An arginine stands out on this binding site: a long, positively charged side chain on a helix, with hydrophobic residues close by. It belongs to the target, a bacterial DUF1858 domain-containing protein. The binder is a nanobody that reaches the site with two of its loops, CDR2 and CDR3. Every structure and every outcome below is computed; the changes in binding are predictions, and nobody has measured them.

Target sequence: MITADIEIEDLVRQYPFSVRYLMEKGIRCIACGEPVWGSLRDAATEKGYDANQLAQFVNEMNTLAEARS

Starting binder sequence: QVQLQESGGGLVQAGESLRLSCAASGGTFSDYFMGWFRQAPGKEREFVASIDWDGDTLYAMDFVKGRFTISRDNSKNTLYLQMNSLKPEDTAVYYCAASTDILKIFSPSRPDYWGQGTQVTVSS

Folding the sequences together gives this model.
């Protein structure tokens, strides 16, 4: 299960679809050489997203993860 | 432990298509994330696209978006790059790469295994 405190490295390793998700939301572009360290919360907050937006991202990614399982 | 060999490169005219292949041996192909990279003359090697174990595209760079398709056939231990609508800017040596760690398949400095490269030349 994905939480807001998941480390970006763990998110990508456990949920490969998240590579594109993070890029499309502007949270992290792994393929652009942006850092893979830090939590999802820290990365989203750095980009100016609030707690409600972060919660929405977590819910959407958990839905995507369930659809792929 | 895995060995990679690209093929399918050549000289083509702008607007034409080409399919690259990368044959893998010496390992369990389905354990690897795979990627294509390219290096144009006088430039650094750059990421093109990558694919997970099951054949789902992980990412493809915007400069090839909609024109190139990465795919794999695990029964043949082969990675593919279908290149459509080729442009002179696509001229480069194309390399396939592999790693068991997804974090290593997006940067030209990180993959564990590399092929020897195949030349693609697109004339105007």
């Amino acid at each position: 299960m994905i939480t807001a405190d998941i480390e970006i490295e763990d998110l990508v390793r456990q949920y490969p679809f998240s590579v594109r998700y993070l890029m499309e939301k502007g949270i992290r572009c792994i393929a652009c050489g942006e850092p893979v360290w830090g939590s999802l919360r820290d990365a989203a907050t750095e980009k100016g997203y609030d707690a409600n937006q972060l919660a929405q991202f977590v819910n959407e990614m958990n839905t995507l993860a369930e659809a792929r399982s | 432990q895995v060995q990679l060999q690209e093929s399918g490169g050549g000289l083509v005219q702008a607007g034409e298509s080409l399919r690259l292949s990368c044959a893998a041996s010496g390992g369990t192909f389905s354990d690897y994330f795979m990627g294509w990279f390219r290096q144009a003359p006088g430039k650094e090697r750059e990421f093109v696209a990558s694919i997970d174990w099951d054949g789902d595209t992980l990412y493809a760079m915007d400069f090839v978006k909609g024109r190139f398709t990465i795919s794999r056939d695990n029964s043949k231990n082969t990675l593919y790059l279908q290149m459509n609508s080729l442009k002179p800017e696509d001229t480069a040596v194309y390399y396939c790469a592999a790693s068991t760690d997804i974090l290593k398949i997006f940067s030209p400095s990180r993959p564990d295994y590399w092929g020897q490269g195949t030349q693609v030349t697109v004339s105007s």

Residues are numbered sequentially along each chain, so the nanobody does not follow an antibody numbering scheme.

The arginine is the target's R13. On the target's helices, V12, P16, V19 and M23 offer hydrophobic surface, and R20 adds another positive charge. A loop running from C29 to P35 lies alongside.

In the starting model, the binder's CDR3 supplies D101, which forms a salt bridge with R13. Next to it, I102 rests against V12, R13 and P16, while L103 covers E9, V12, R13 and V36. Further along, F106 meets V19, I30 and A31. From CDR2, T57 makes a hydrogen bond to R20 through its backbone, L58 sits on P16, and Y59 touches M23 and A31. Each trial changes the best design so far, which at first is this starting design.

## Trial 1: F106->I

With F106->I in CDR3, the binder is now predicted to bind the target less readily. The best design so far stays as it was. In that design, the binder's F106 lies against the target's V19, I30 and A31; I106 keeps only I30. Nearby, the binder's Y59 swaps A31 for R20. Isoleucine is hydrophobic too, but it is smaller than phenylalanine and has no ring, so it probably covers too little of this patch.

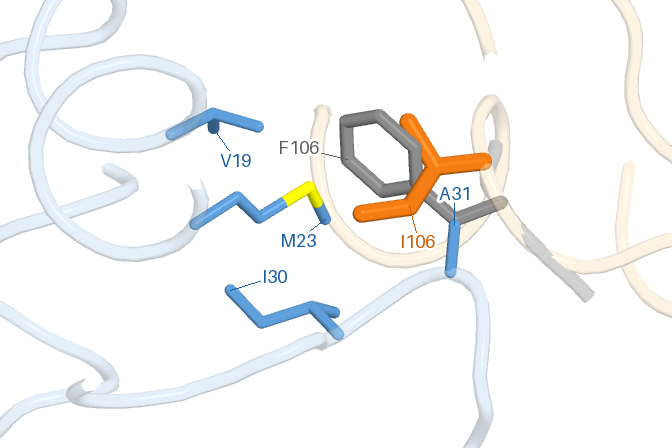
F106->I, with the old side chain in gray, the new one in orange, and the target's V19, M23, I30 and A31 in blue. In every panel, a dashed line is a polar contact in that particular model; the description keeps to bonds found in a majority of the models.

## Trial 2: I102->W

Next to the best design so far, the I102->W variant is predicted to bind the target far worse, and it is not carried forward. I102 sits in CDR3 right after D101, and its side chain nestles against the target's V12, R13 and P16. The model cannot place W102 with any confidence, so no new contacts can be read from it. Tryptophan is much bulkier than isoleucine, and the likely reading is that this spot lacks room for it.

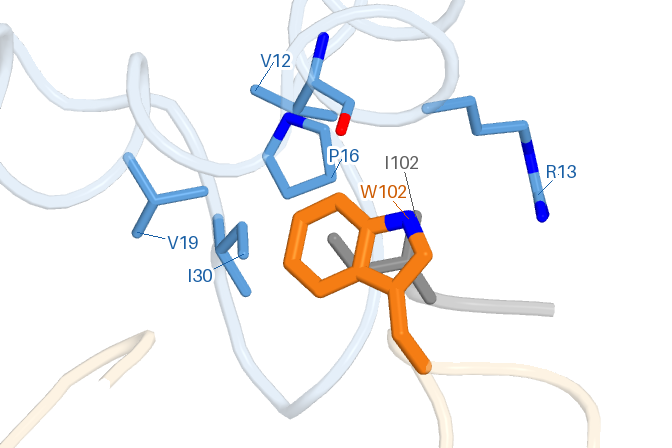
I102->W, shown beside the target's V12, R13, P16, V19 and I30.

## Trial 3: L58->A

The predicted grip of the L58->A variant on the target loosens greatly, so the best design so far is unchanged. L58 belongs to CDR2 and rests on the target's P16, one hydrophobic side chain against another. The position of A58 is uncertain in the model. Alanine keeps the hydrophobic character but loses most of the bulk, which suggests that it leaves P16 poorly covered.

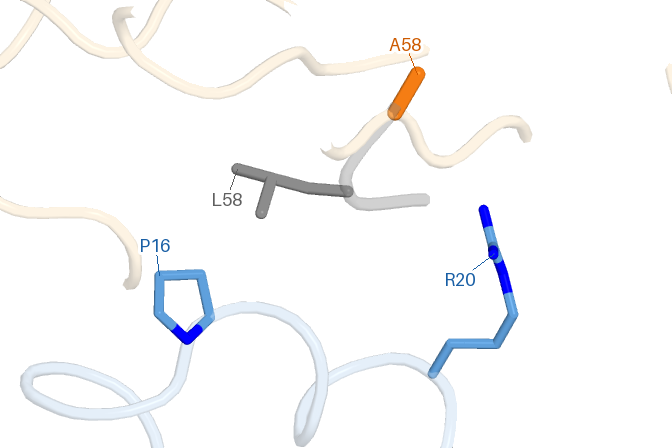
L58->A, laid onto the earlier design's pose, with the target's P16 and R20.

## Trial 4: Y59->V + L103->E

With Y59->V + L103->E, one mutation in each loop, the binder is now predicted to bind the target far less readily. Neither is kept. Before the change, Y59 touches the target's M23 and A31, while L103 spans E9, V12, R13 and V36. Afterwards, neither V59 nor E103 can be placed reliably. The pair removes an aromatic ring from one position and puts a negative charge into a largely hydrophobic contact at the other. Either could be costly, and this trial cannot separate them.

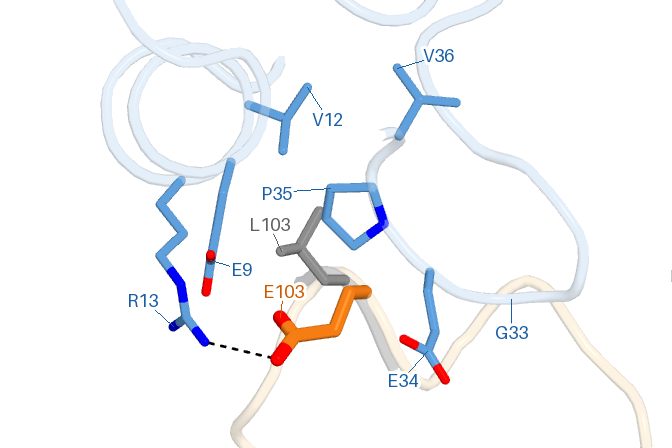
L103->E, one of the two mutations, beside the target's E9, V12, R13, G33, E34, P35 and V36.

## Trial 5: L103->F

Next to the best design so far, the L103->F variant is predicted to bind the target better, and it becomes the new best. L103 contacts the target's E9, V12, R13 and V36. F103 keeps the first three, gives up V36, and reaches I30, E34 and P35 in the loop.

The surroundings change as well. The binder's R110 now forms a salt bridge with the target's E34 and a hydrogen bond to the backbone of C32. Y59 gains R20 but loses A31, F106 also loses A31, and I102 loses R13. The larger aromatic side chain probably helps by covering helix and loop together.

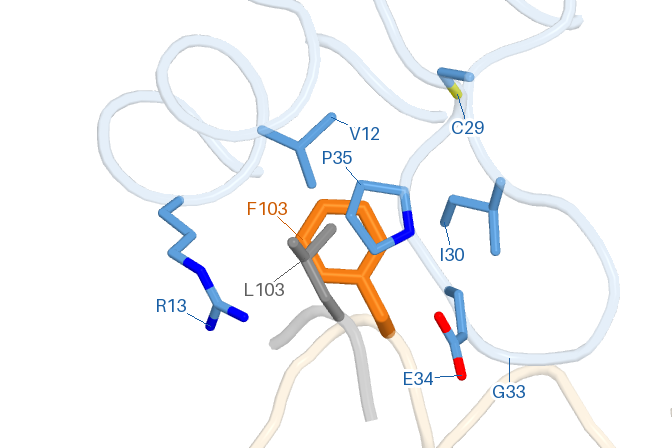
L103->F, with the target's V12, R13, C29, I30, G33, E34 and P35.

## Trial 6: F103->L + K104->F

The predicted grip of the F103->L + K104->F variant on the target loosens greatly, and the best design so far keeps F103 and K104. The first mutation restores the starting leucine; the second replaces a lysine that only grazes the target's G33.

L103 holds on to E9, V12 and R13 but loses I30, E34 and P35. F104 finds no lasting contact with the target. The whole pose shifts: the binder's R110 loses its links to C32 and E34, and D56 loses a salt bridge with R68. New contacts to A31 from F47 and F106, and to R13 from I102, do not make up for this.

Since this variant is the starting design plus K104->F, the large drop hints that K104->F does harm of its own.

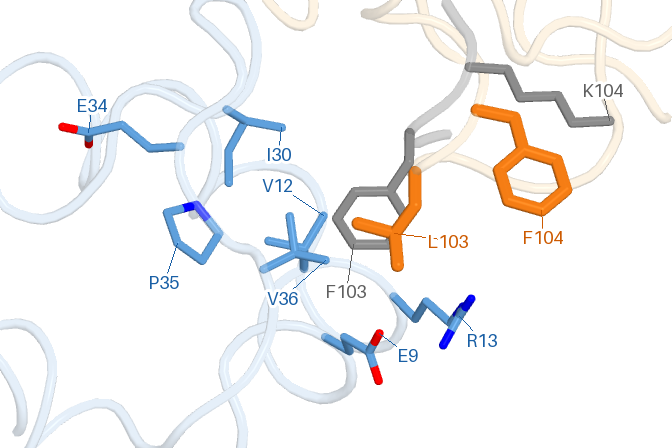
F103->L + K104->F, with the target's E9, V12, R13, I30, E34, P35 and V36.

## Trial 7: D101->W

With D101->W in CDR3, the binder is now predicted to bind the target far less readily. The best design so far keeps its aspartate. D101 forms a salt bridge with the target's R13, the arginine that opened this account. W101 has no reliable position in the model. Whatever else it does, tryptophan carries no negative charge, so it cannot replace that salt bridge, and this probably explains much of the loss.

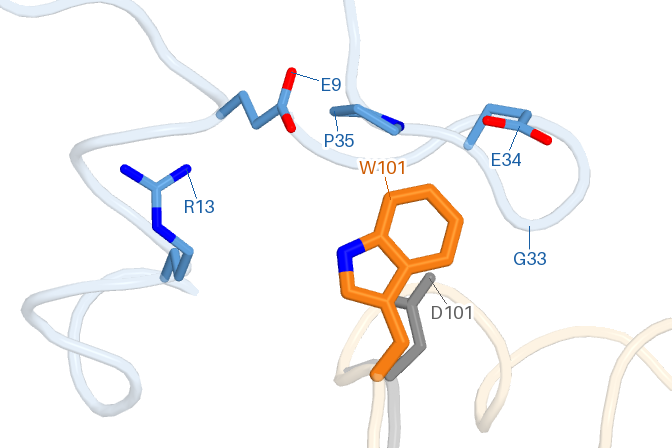
D101->W, beside the target's E9, R13, G33, E34 and P35.

## Trial 8: Y59->W

Next to the best design so far, the Y59->W variant is predicted to bind the target better, and the mutation is carried forward. Y59, in CDR2, rests against the target's R20 and M23. W59 keeps both and adds E24. Elsewhere, the binder's R110 loses its hydrogen bond to the backbone of C32, evidently a tolerable cost. Tryptophan offers a broader aromatic surface than tyrosine, which probably suits this stretch of helix.

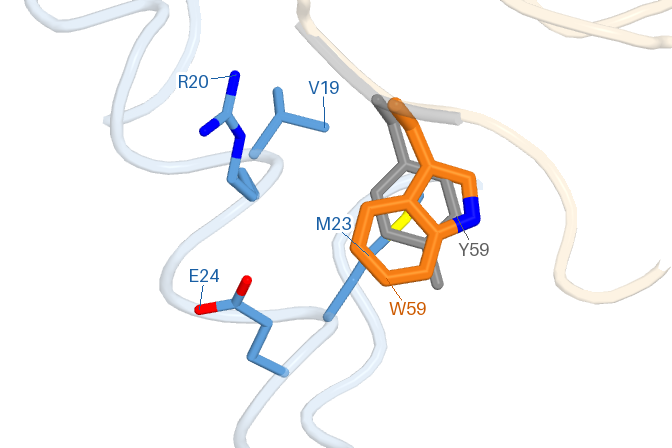
Y59->W, with the target's V19, R20, M23 and E24.

## Trial 9: D101->F

The predicted grip of the D101->F variant on the target loosens greatly, and D101 stays in the best design so far. The binder's salt bridge with the target's R13 disappears, and F101 only brushes against that arginine. Phenylalanine is a smaller aromatic residue than the tryptophan of trial 7, yet it is just as uncharged. That points to the missing charge, more than the exact size of the ring, as the likely problem.

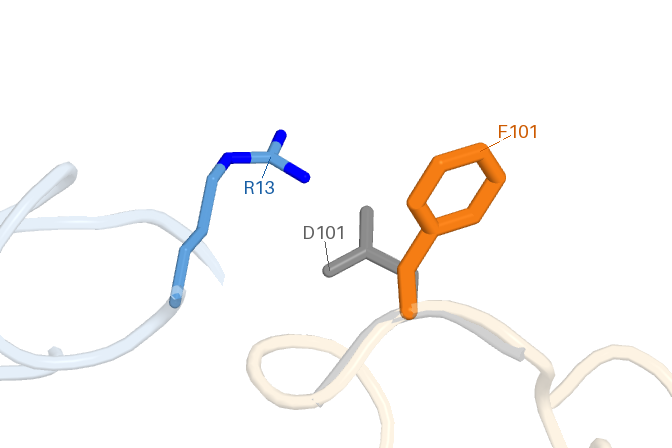
D101->F, beside the target's R13.

## Trial 10: W53->R

With W53->R in CDR2, the binder is now predicted to bind the target about as before. The mutation is not adopted, and the best design so far is unchanged. Neither W53 nor R53 makes any lasting contact with the target. Swapping a large aromatic residue for a positively charged one is a drastic change, but out here no target residue is close enough to respond to it directly, which fits the flat result.

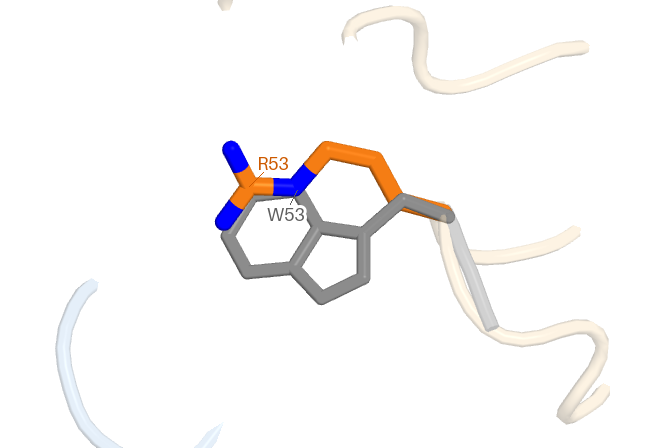
W53->R, at a position with no target residue close enough to be drawn.

## Trial 11: F106->W

Next to the best design so far, the F106->W variant is predicted to bind the target far worse, so F106 remains. In the current design, this CDR3 residue lies against the target's V19, M23 and I30. W106 keeps V19 and I30 but loses M23. Trial 1 puts a smaller side chain here and this trial a larger one, and both are predicted to weaken binding. The pocket seems to be matched to something close to phenylalanine in size.

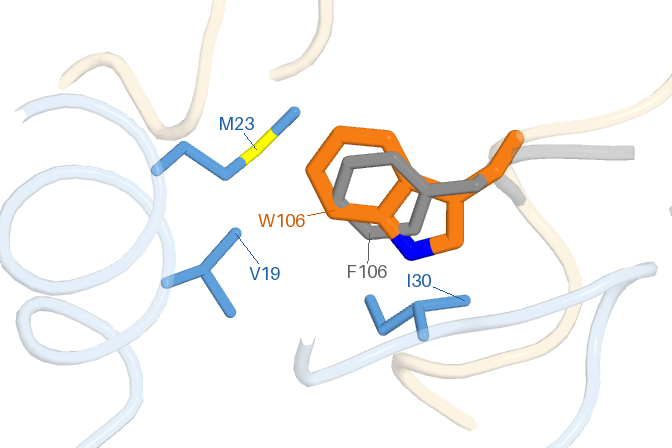
F106->W, with the target's V19, M23 and I30.

## Trial 12: F106->V

The predicted grip of the F106->V variant on the target loosens greatly, and the best design so far again keeps F106. V106 touches only I30, having lost V19 and M23. Meanwhile, the binder's R110 trades a hydrogen bond to the backbone of G33 for one to the backbone of C32. Valine is hydrophobic but small, so it probably leaves much of the patch uncovered, as isoleucine does in trial 1.

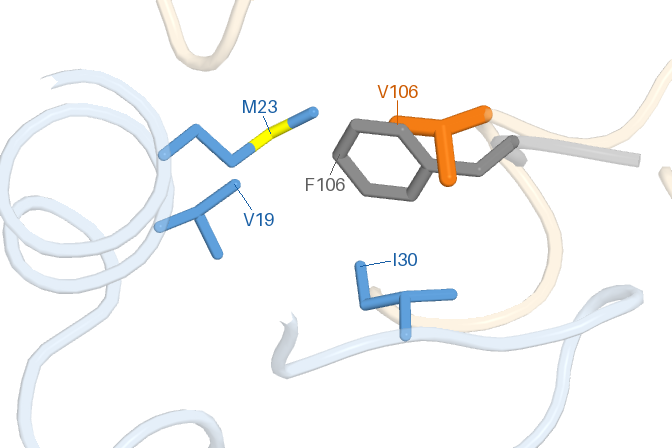
F106->V, beside the target's V19, M23 and I30.

## Trial 13: D56->G + F103->L

With D56->G + F103->L, the binder is now predicted to bind the target far less readily, and neither mutation is kept. D56, in CDR2, forms a salt bridge with the target's R68; G56 has no side chain to offer and makes no lasting contact. L103 keeps E9, V12 and R13 and regains V36, but loses I30, E34 and P35.

There are further losses: T57's backbone hydrogen bond to R20, and R110's contacts with G33. I102 gains R13 and F106 gains A31. Trial 5 already favors phenylalanine over leucine at 103, but how much the lost salt bridge adds here remains open.

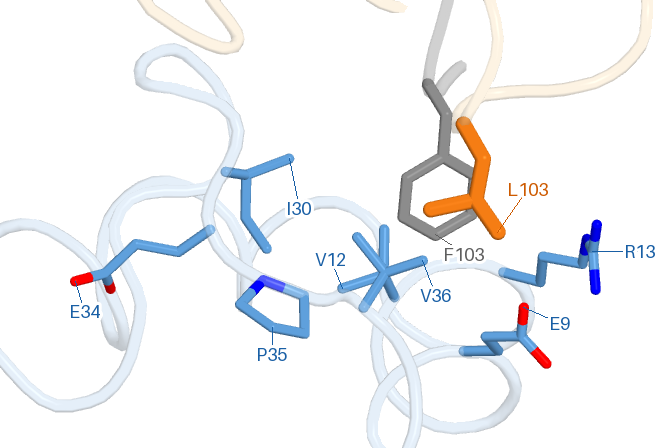
F103->L, one of the two mutations, with the target's E9, V12, R13, I30, E34, P35 and V36.

## Trial 14: F103->R

Next to the best design so far, the F103->R variant is predicted to bind the target far worse, and F103 stays. That phenylalanine spans the target's E9, V12, R13, I30, E34 and P35. R103 cannot be placed with confidence. Arginine gives up the aromatic ring and brings a positive charge near the target's own R13, a plausible reason for the loss even though E9 and E34 are also close.

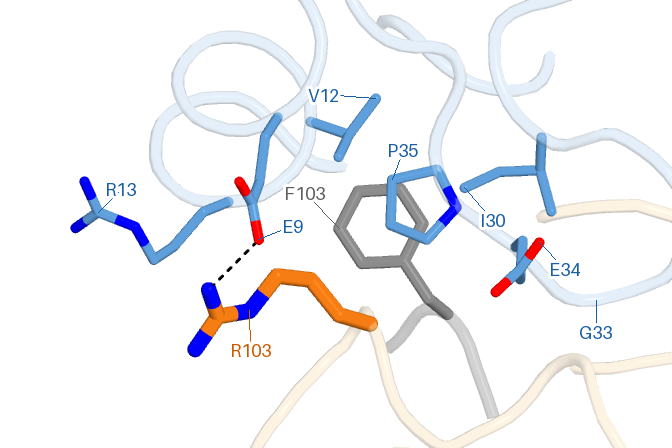
F103->R, beside the target's E9, V12, R13, I30, G33, E34 and P35.

## Trial 15: D101->T

The predicted grip of the D101->T variant on the target loosens greatly, and the best design so far is unchanged. T101 makes no lasting contact, so the salt bridge with the target's R13 is gone. The binder's T57 also loses its backbone hydrogen bond to R20, while R110 gains a hydrogen bond to the backbone of C32. Threonine is polar but uncharged, and polarity alone apparently cannot stand in for aspartate here.

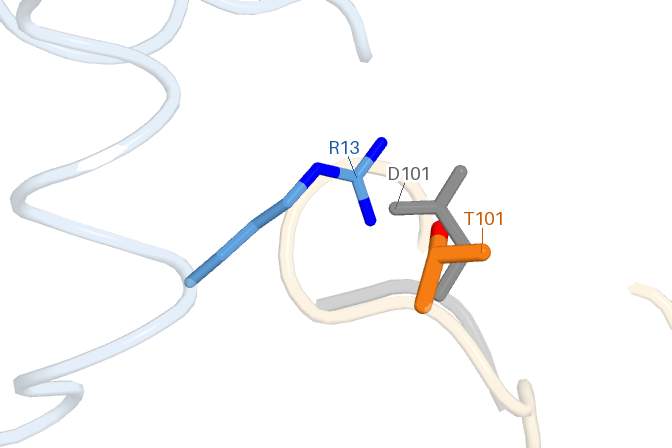
D101->T, with the target's R13.

## Trial 16: L58->N

With L58->N in CDR2, the binder is now predicted to bind the target far less readily, and L58 is retained. Leucine rests on the target's P16, whereas the model cannot settle on a position for N58. Asparagine is closer to leucine in size than alanine is, but its side chain is polar. Taken with trial 3, this suggests that the position needs bulk and hydrophobic character together.

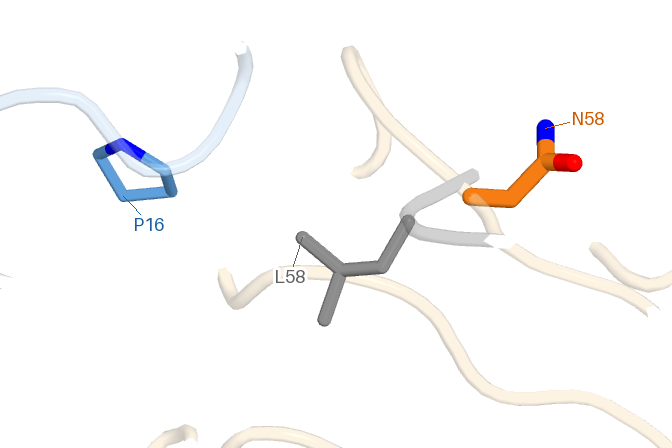
L58->N, beside the target's P16.

## Trial 17: D101->Q

Next to the best design so far, the D101->Q variant is predicted to bind the target far worse, and the aspartate stays once more. Q101 makes no lasting contact with the target, and the salt bridge with R13 is lost. Glutamine is polar and longer than aspartate, but it is neutral. The result fits the other substitutions here: each removes the negative charge facing R13.

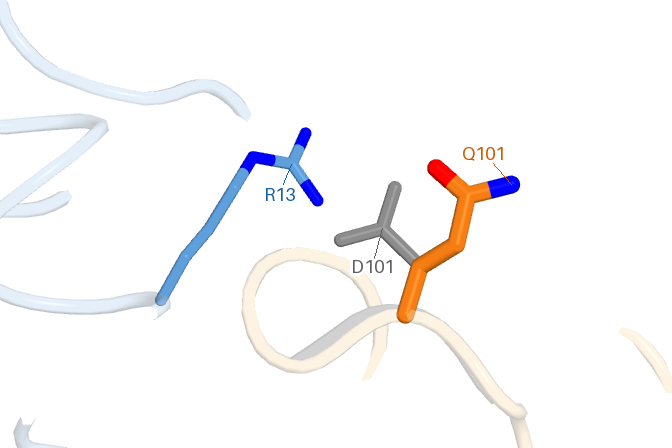
D101->Q, with the target's R13.

## Trial 18: W53->R + P111->V

The predicted grip of the W53->R + P111->V variant on the target tightens, and both mutations enter the best design so far. Position 53 is in CDR2 and position 111 in CDR3, and neither makes lasting contact with the target before or after the change. The contacts therefore do not explain the gain. Trial 10 finds W53->R alone to be about neutral in the same background, so the benefit depends on P111->V, either by itself or in combination. P111->V is never tried alone.

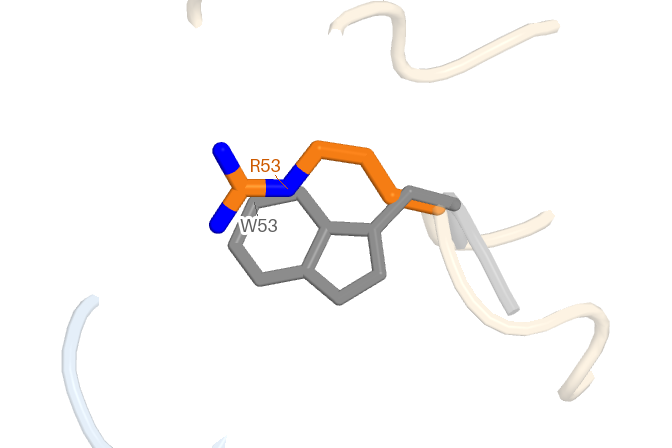
W53->R, one of the two mutations, at a position with no target residue close enough to be drawn.

## The final design

The overall best is the design from trial 18. It differs from the start by W53->R, Y59->W, L103->F and P111->V, and is predicted to bind far better than the starting design.

Final binder sequence: QVQLQESGGGLVQAGESLRLSCAASGGTFSDYFMGWFRQAPGKEREFVASIDRDGDTLWAMDFVKGRFTISRDNSKNTLYLQMNSLKPEDTAVYYCAASTDIFKIFSPSRVDYWGQGTQVTVSS

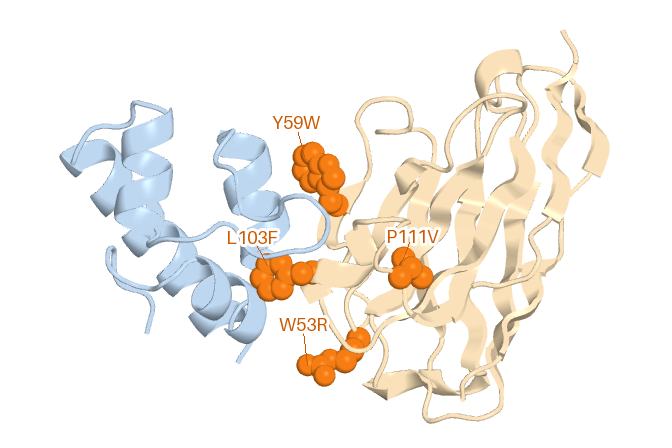
The whole final complex, with the target in pale blue, the binder in pale orange, and the side chains that differ from the start as orange spheres.

## What this target wants from a binder

The predictions favor a negative charge facing the target's R13. D101 supplies it, and the four neutral replacements tried there all come out far worse.

Around that salt bridge, the interface asks for hydrophobic side chains of the right size. At 103, phenylalanine is favored because it bridges the helix and the loop; leucine does less, and arginine fares badly. At 106, phenylalanine again looks best, with isoleucine, valine and tryptophan all weaker. Position 58 wants leucine against P16, not small alanine or polar asparagine. Position 59 favors a broad aromatic residue, tryptophan over tyrosine, along R20, M23 and E24. Isoleucine suits 102, where tryptophan appears too large.

At the edges, charges pair up in the final model: D52 and D56 with R68, and R110 with E34. These are sensible to keep but less well tested, since D56 changes only alongside F103, and D52 and R110 never change. K104->F is also best avoided, though it too is tried only in company.

Finally, positions that do not touch the target can still matter. The gain that arrives with P111->V is predicted without a visible cause, and it deserves a trial of its own.